# Minibinder mutations against a halobacterial DUF7344 protein

The target was a DUF7344 domain-containing protein from Halobacteria, possibly a single domain of it.

Target sequence: MADDRFYRALASSHRRRLLYYLLDHEETTVEELASVLSGWEATTAGTMYETEDRSALRLRLLHSHLPQLAETGLITYDSNAGTVRLEPLHPRVTHVIQQSVEAERPEGLG

Starting binder sequence: MSEMAMFMIAVEGAIYNYLPPRANRRKVRRIKRRVRRLARRYFEAGEFSNTRELLAEIERIIRA

Predicted starting complex, target first:
């Protein structure tokens, strides 16, 4: 796995959260990802259900995020089935993903 | 996938903003159950856009 491409993949909050979600689920769909990530962002947007926001995020997943993550070898994206699967990761890589997301959150239960 | 299912998944996604790292699995399951029930109530009432109140209730569930 190329170090530069891996760290560039983590430069986006959407990609960090996508990978973090997959650590817990291993496989999901593009539709579920769009819904989960839009809900995760709800605290900044002020709404939980925005078809336009979810649709825009879905396009960004298809057009940018999923191709970039697949290129790194972190995920496999099956465009025919619409499924996204996390590849087996070295524990050190898993730890970095977890830390990158945990570092962006304030103390959650405060 | 139904509109209700997508809404409920989005609401569950909001939990990630509030959960601490490595939260207790039993507590997380309880939180998810309560949040799912809350999301269904909002959906059935047609309160799709009332996100601020919904998020406040989610935070209260997590902090309880």
């Amino acid at each position: 796995m190329a170090d530069d491409r891996f760290y560039r993949a983590l430069a986006s909050s959407h990609r960090r959260r996508l990978l973090y979600y997959l650590l817990d689920h291993e496989e999901t769909t593009v539709e579920e990802l769009a819904s989960v990530l839009s809900g995760w962002e709800a605290t900044t947007a002020g709404t939980m259900y925005e078809t336009e926001d979810r649709s825009a995020l879905r396009l960004r997943l298809l057009h940018s995020h999923l191709p970039q993550l697949a290129e790194t070898g972190l995920i496999t994206y099956d465009s025919n089935a619409g499924t996204v699967r996390l590849e087996p990761l070295h524990p050190r890589v898993t730890h970095v993903i977890q830390q990158s997301v945990e570092a962006e959150r304030p103390e959650g239960l405060g | 996938m139904s509109e209700m299912a997508m809404f409920m998944i989005a609401v569950e996604g909001a939990i990630y903003n509030y959960l601490p790292p490595r939260a207790n699995r039993r507590k997380v399951r309880r939180i998810k159950r309560r949040v799912r029930r809350l999301a269904r109530r909002y959906f059935e009432a047609g309160e799709f856009s009332n996100t601020r109140e919904l998020l406040a209730e989610i935070e209260r569930i997590i902090r309880a």

None of these binders was made or assayed, and all structures and effects on binding are computed predictions.

Mutant 1. M6Q+Y18F improved predicted binding. In the binder's first helix, Met6 had only grazed target Ser35 and Arg54, whereas Gln6 lay against Arg54 and hydrogen-bonded to it, as its amide allows. Tyr18 had brushed target Leu109, and Phe18, lacking the hydroxyl, packed against target Thr43. Either new contact could have helped. This mutant replaced the starting design as the baseline.

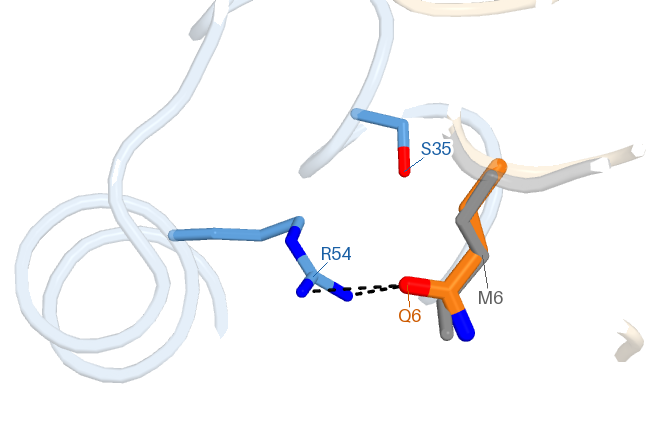
M6Q with target Ser35 and Arg54, showing the old side chain in gray, the new one in orange and target residues in blue. Only one of the repeated predictions is pictured each time, with dashes for its possible hydrogen bonds; the text follows the consensus of the predictions, so the two can differ.

Mutant 2. With E3Y+F7L, predicted binding was reduced. Binder Glu3 had hardly reached target Tyr49, while Tyr3 rested on target Thr51. Leu7 kept the contact Phe7 had made with Tyr49, though without an aromatic ring. Binder Ala14 and Asn17 gained contacts with target Thr43 and Thr44, but Met1 left target Glu31 and Glu32, and Val11 left target Met48. Those losses may have outweighed the gains.

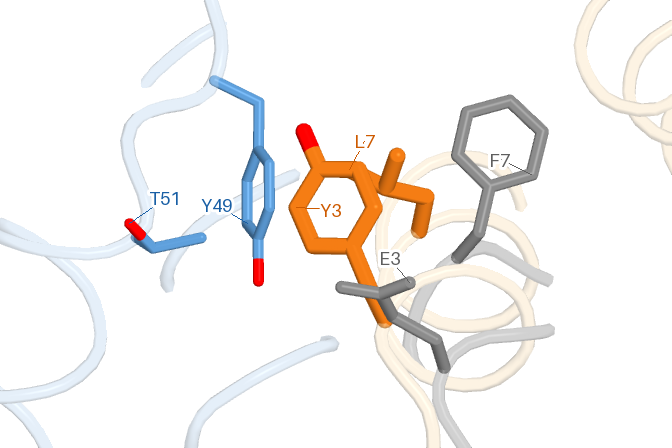
F7L and E3Y with target Tyr49 and Thr51.

Mutant 3. F7R+E59A also reduced predicted binding, and the binder could not be placed reliably. Its Phe7 had leaned on target Tyr49, while Glu59, in the third helix, had no lasting target contact. Exchanging a hydrophobic ring for a charged side chain was the likelier cause, although the mutations were not separated.

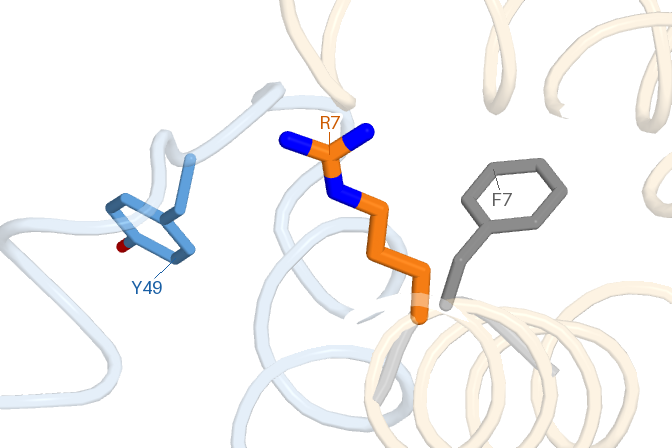
F7R with target Tyr49.

Mutant 4. I9Y+G13Y sharply reduced predicted binding and left no dependable model of the complex. Binder Ile9 had sat against Glu32, Ser35 and Val36 on a target helix, and Gly13 had skimmed Val36, Gly39 and Trp40 further along it. Closely apposed helices leave little room, so one or both tyrosines probably did not fit.

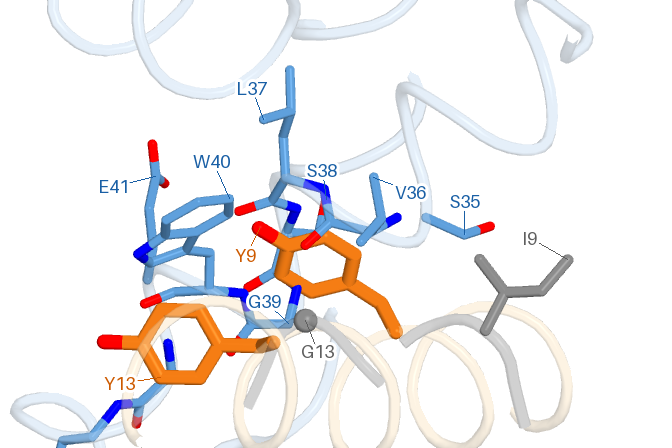
I9Y and G13Y laid onto the baseline pose, with the target stretch from Ser35 to Thr43.

Mutant 5. For E12M+N17K, predicted binding was greatly reduced, again with the binder's placement uncertain. Its Glu12 had hydrogen-bonded to target His25, a role methionine fills poorly. Its Asn17 had lain against target Trp40 and Thr43 and hydrogen-bonded to the latter. A long, charged lysine may have been hard to accommodate there, but either mutation could have been responsible.

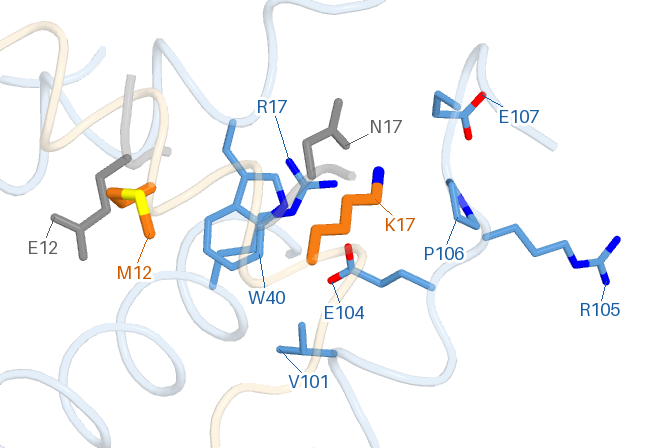
N17K and E12M laid onto the baseline pose, with target residues including Arg17, Trp40, Glu104 and Arg105.

Mutant 6. I9A+T51S improved predicted binding. Binder Ala9 only lightly touched target Glu32, Ser35 and Val36, where Ile9 had packed. In the third helix, Thr51 had hydrogen-bonded to the backbone of target loop residues Gly46 and Met48 and rested on Thr47 and Met48, while Ser51 kept only the packing on Met48. Binder Tyr16 also lost target Val36, and Pro21 lost target Glu102. The contacts did not explain the gain, though smaller side chains may have eased the fit. Both mutations entered the baseline.

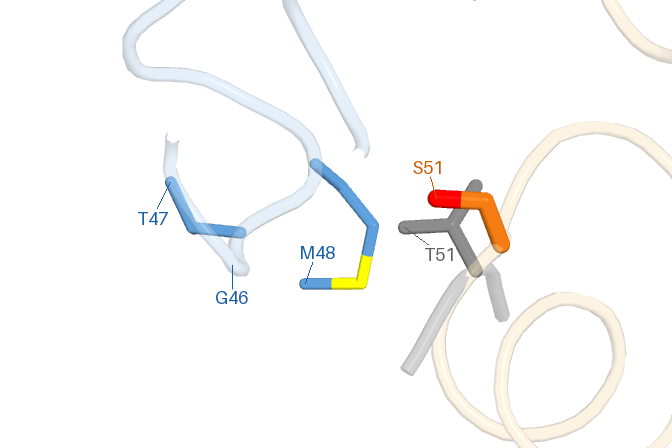
T51S with target Gly46, Thr47 and Met48.

Mutant 7. N17G greatly improved predicted binding. Binder Asn17 had pressed against target Trp40 and Thr43, with a hydrogen bond to Thr43, whereas Gly17 scarcely met either. Binder Pro21 regained target Glu102, and Lys32 lost a salt bridge to target Asp24. Glycine usually costs helix stability, so the gain suggested that a side chain here hindered the first helix from settling against the target. This mutant became the baseline.

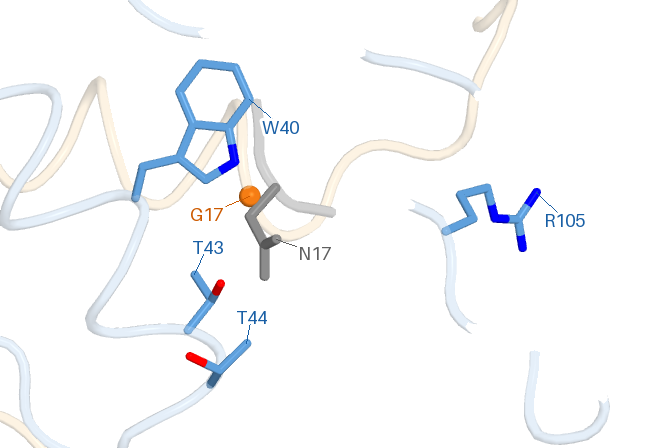
N17G with target Trp40, Thr43, Thr44 and Arg105.

Mutant 8. A10F+E59R left predicted binding essentially unchanged. Binder Ala10 had been in slight contact with target Ser35, Val36, Gly39 and Met48, and Phe10 spread across Ser38, Gly39 and Ala42. Arg59, like Glu59, found no steady partner on the target. There appeared to be room for a ring at position 10, but the pair was not adopted.

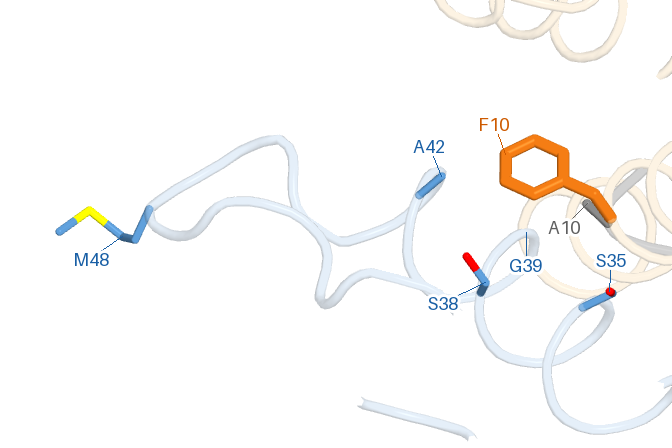
A10F with target Ser35, Ser38, Gly39, Ala42 and Met48.

Mutant 9. Predicted binding was reduced by A9H+G17F. Binder His9 restored packing on target Glu32, Ser35 and Val36. Phe17 covered target Trp40, Thr43, Thr44 and Leu109, and its backbone hydrogen-bonded to Arg105. Binder Glu12, Ala14 and Pro21 also gained contacts, while Leu55 lost target Ala42. The interface was thus richer in contacts yet fared less well, possibly because refilling these positions brought back crowding.

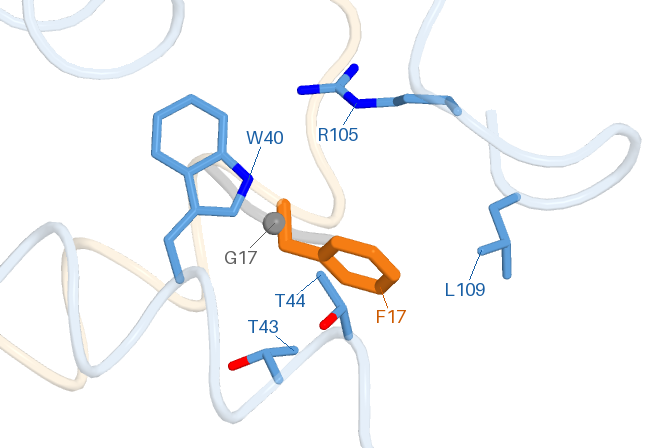
G17F with target Trp40, Thr43, Thr44, Arg105 and Leu109.

Mutant 10. G17I+F43Y strongly reduced predicted binding. Binder Ile17 packed on target Trp40 and Thr43, which glycine had only skimmed, while residue 43 in the binder's second helix had no steady target contact in either form. Binder Ala14 and Leu55 picked up target Thr43, Leu55 lost Ala42, and the salt bridge from binder Lys32 to target Asp24 returned. Isoleucine, branched close to the backbone, was the likelier problem, although an indirect effect of Tyr43 was not excluded.

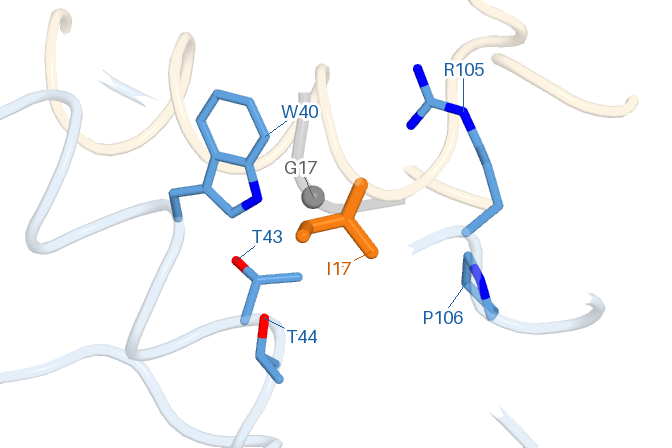
G17I with target Trp40, Thr43, Thr44, Arg105 and Pro106.

Mutant 11. A10F alone made no appreciable difference to predicted binding. The binder's new ring again lay across target Ser38, Gly39 and Ala42, replacing alanine's glancing contacts, while binder Ser51 stopped packing on target Met48. That loss may have offset any gain, and Ala10 stayed.

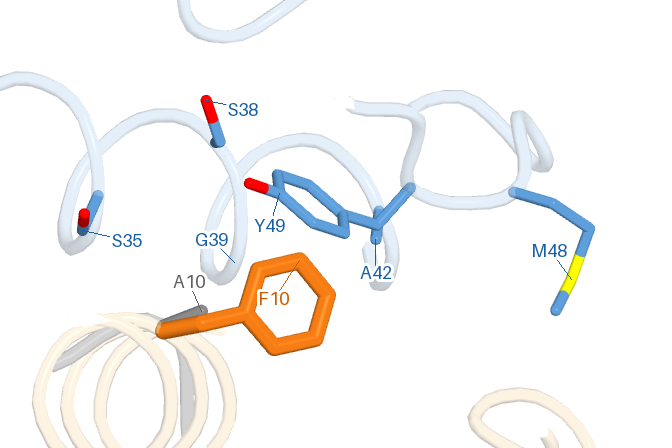
A10F with target Ser35, Ser38, Gly39, Ala42, Met48 and Tyr49.

Mutant 12. M1Y+A10H reduced predicted binding. At the binder's N-terminus, Tyr1 rested on target Glu31 and Glu32 as Met1 had. His10 went beyond alanine's light contacts, packing on target Ser38 and Gly39 and hydrogen-bonding to the Gly39 backbone. These contacts did not account for the decline, and size at position 10 seemed an unlikely cause because phenylalanine had been tolerated.

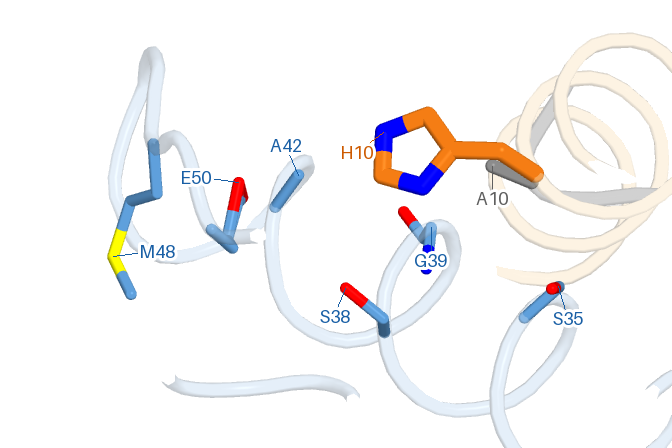
A10H with target Ser35, Ser38, Gly39, Ala42, Met48 and Glu50.

Mutant 13. With E3K+A10Q, predicted binding was about the same. Binder residue 3 had no persistent target contact with either charge. Gln10 reached further than alanine, lying against target Ser35 and hydrogen-bonding to Ser38. Such a bond replaces bonds to water and may bring little net gain. Neither mutation was kept.

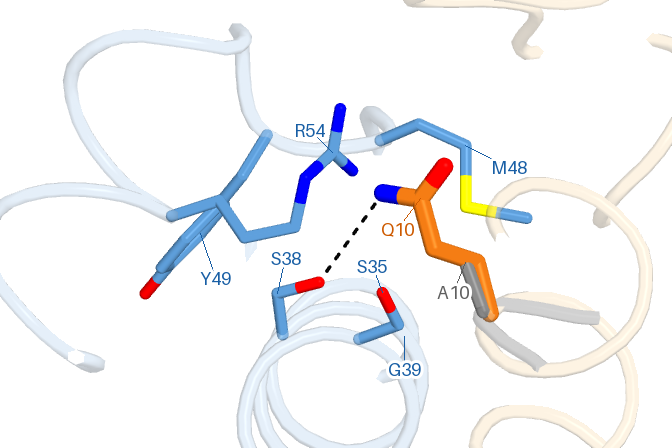
A10Q with target Ser35, Ser38, Gly39, Met48, Tyr49 and Arg54.

Mutant 14. S51T+L55F left predicted binding roughly unchanged. In the baseline, binder Ser51 had packed on target Met48 and hydrogen-bonded to its backbone, whereas Thr51 leaned on Tyr49. Binder Leu55 had contacted target Ala42, Gly46, Thr47 and Met48, while Phe55 met Gly39, Ala42, Thr43 and Tyr49. Binder Arg52 took up Met48. The third helix seemed to have traded one workable fit for another, and the baseline stood.

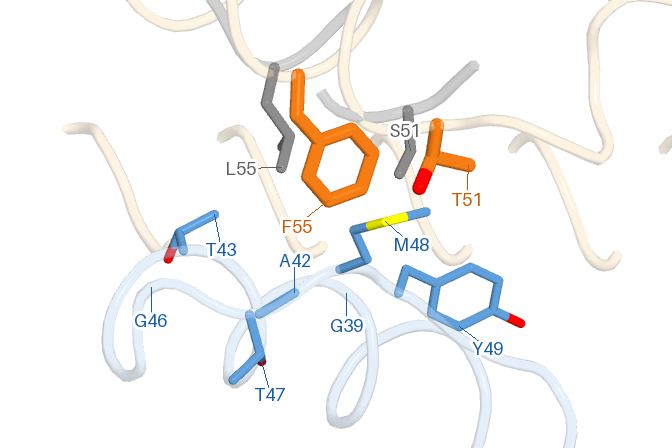
L55F and S51T with target Gly39, Ala42, Thr43 and Gly46 through Tyr49.

Mutant 15. E59R alone had no real effect on predicted binding. Neither glutamate nor arginine at this binder position made steady contact with the target, which probably explained why reversing the charge mattered so little. Glu59 was retained.

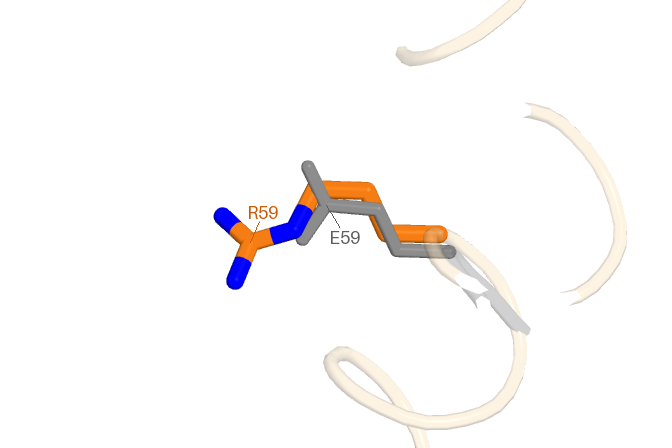
E59R, with no target residue close enough to be drawn.

Mutant 16. A14S+I58S reduced predicted binding. Binder Ser14 grazed target Gly39, Trp40 and Thr43 just as Ala14 had, and residue 58 in the third helix had no lasting target contact before or after. The contacts offered no explanation. Serine favors helices less than alanine does, and losing the hydrophobic Ile58 may have loosened the binder's own core.

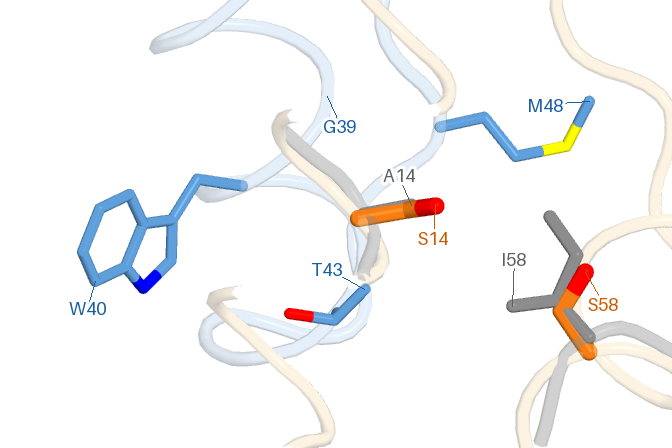
A14S and I58S with target Gly39, Trp40, Thr43 and Met48.

Mutant 17. Under A14G+F18D, predicted binding was reduced and the binder adopted a different pose. Its Ala14 had lain near target Gly39, Trp40 and Thr43, and Phe18 had rested on Thr43. Now the Gly14 backbone hydrogen-bonded to target Arg15, and Asp18 formed a salt bridge with the same arginine. A more flexible helix, or a charge in place of the ring, may have disfavored the original site.

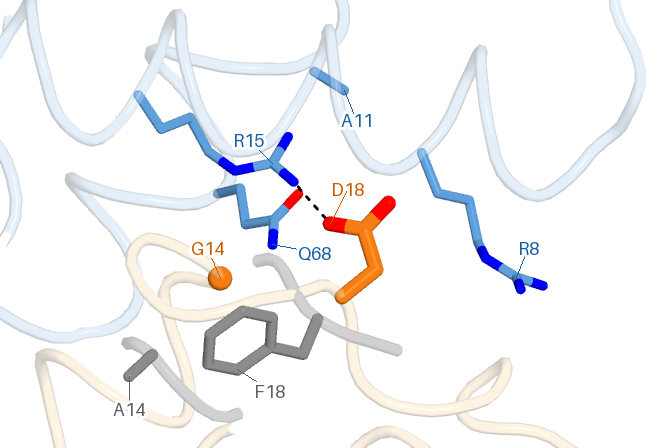
A14G and F18D with the old binder laid onto the new pose, alongside target Arg8, Ala11, Arg15 and Gln68.

The best design was mutant 7, which carried M6Q+I9A+N17G+Y18F+T51S. Its interface was modelled with confidence, and its predicted binding was greatly improved over the start.

Final binder sequence: MSEMAQFMAAVEGAIYGFLPPRANRRKVRRIKRRVRRLARRYFEAGEFSNSRELLAEIERIIRA

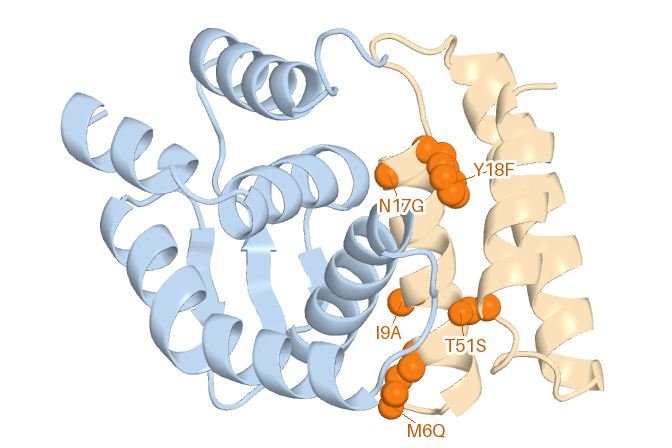
The whole final complex, with the target in pale blue, the binder in pale orange and side chains that differ from the start as orange spheres.

The predictions favored small binder residues facing the target helix from Glu32 to Thr43. Glycine at binder position 17, opposite target Trp40 and Thr43, was the clearest preference and the only gain traced to a single mutation. Alanine at 9 and 14 and glycine at 13 fitted the same pattern, though they were varied only in pairs. Position 10 accepted phenylalanine or glutamine without benefit.

Larger side chains and polar groups around this close approach carried the interface. Binder Tyr16 packed on target Tyr20, Tyr21 and Trp40 and hydrogen-bonded to Asp24 and His25, offering both a ring and a hydroxyl, although it was never varied. The binder's hydrophobic Met1, Phe18 and Pro21 rested on target Glu31 and Glu32, Thr43, and Glu102, respectively, and Gln6 supplied an amide for target Arg54. At the target loop around Met48, the predictions favored a small hydroxyl residue at binder 51 with a hydrophobic one at 55, and serine with leucine did about as well as threonine with phenylalanine.

The changes to avoid, all seen in paired mutations, were bulk at binder positions 9, 13 and 17, loss of the ring at 7, an acid at 18 with glycine at 14, and serines at 14 and 58. Added contacts alone were no guide to better predicted binding.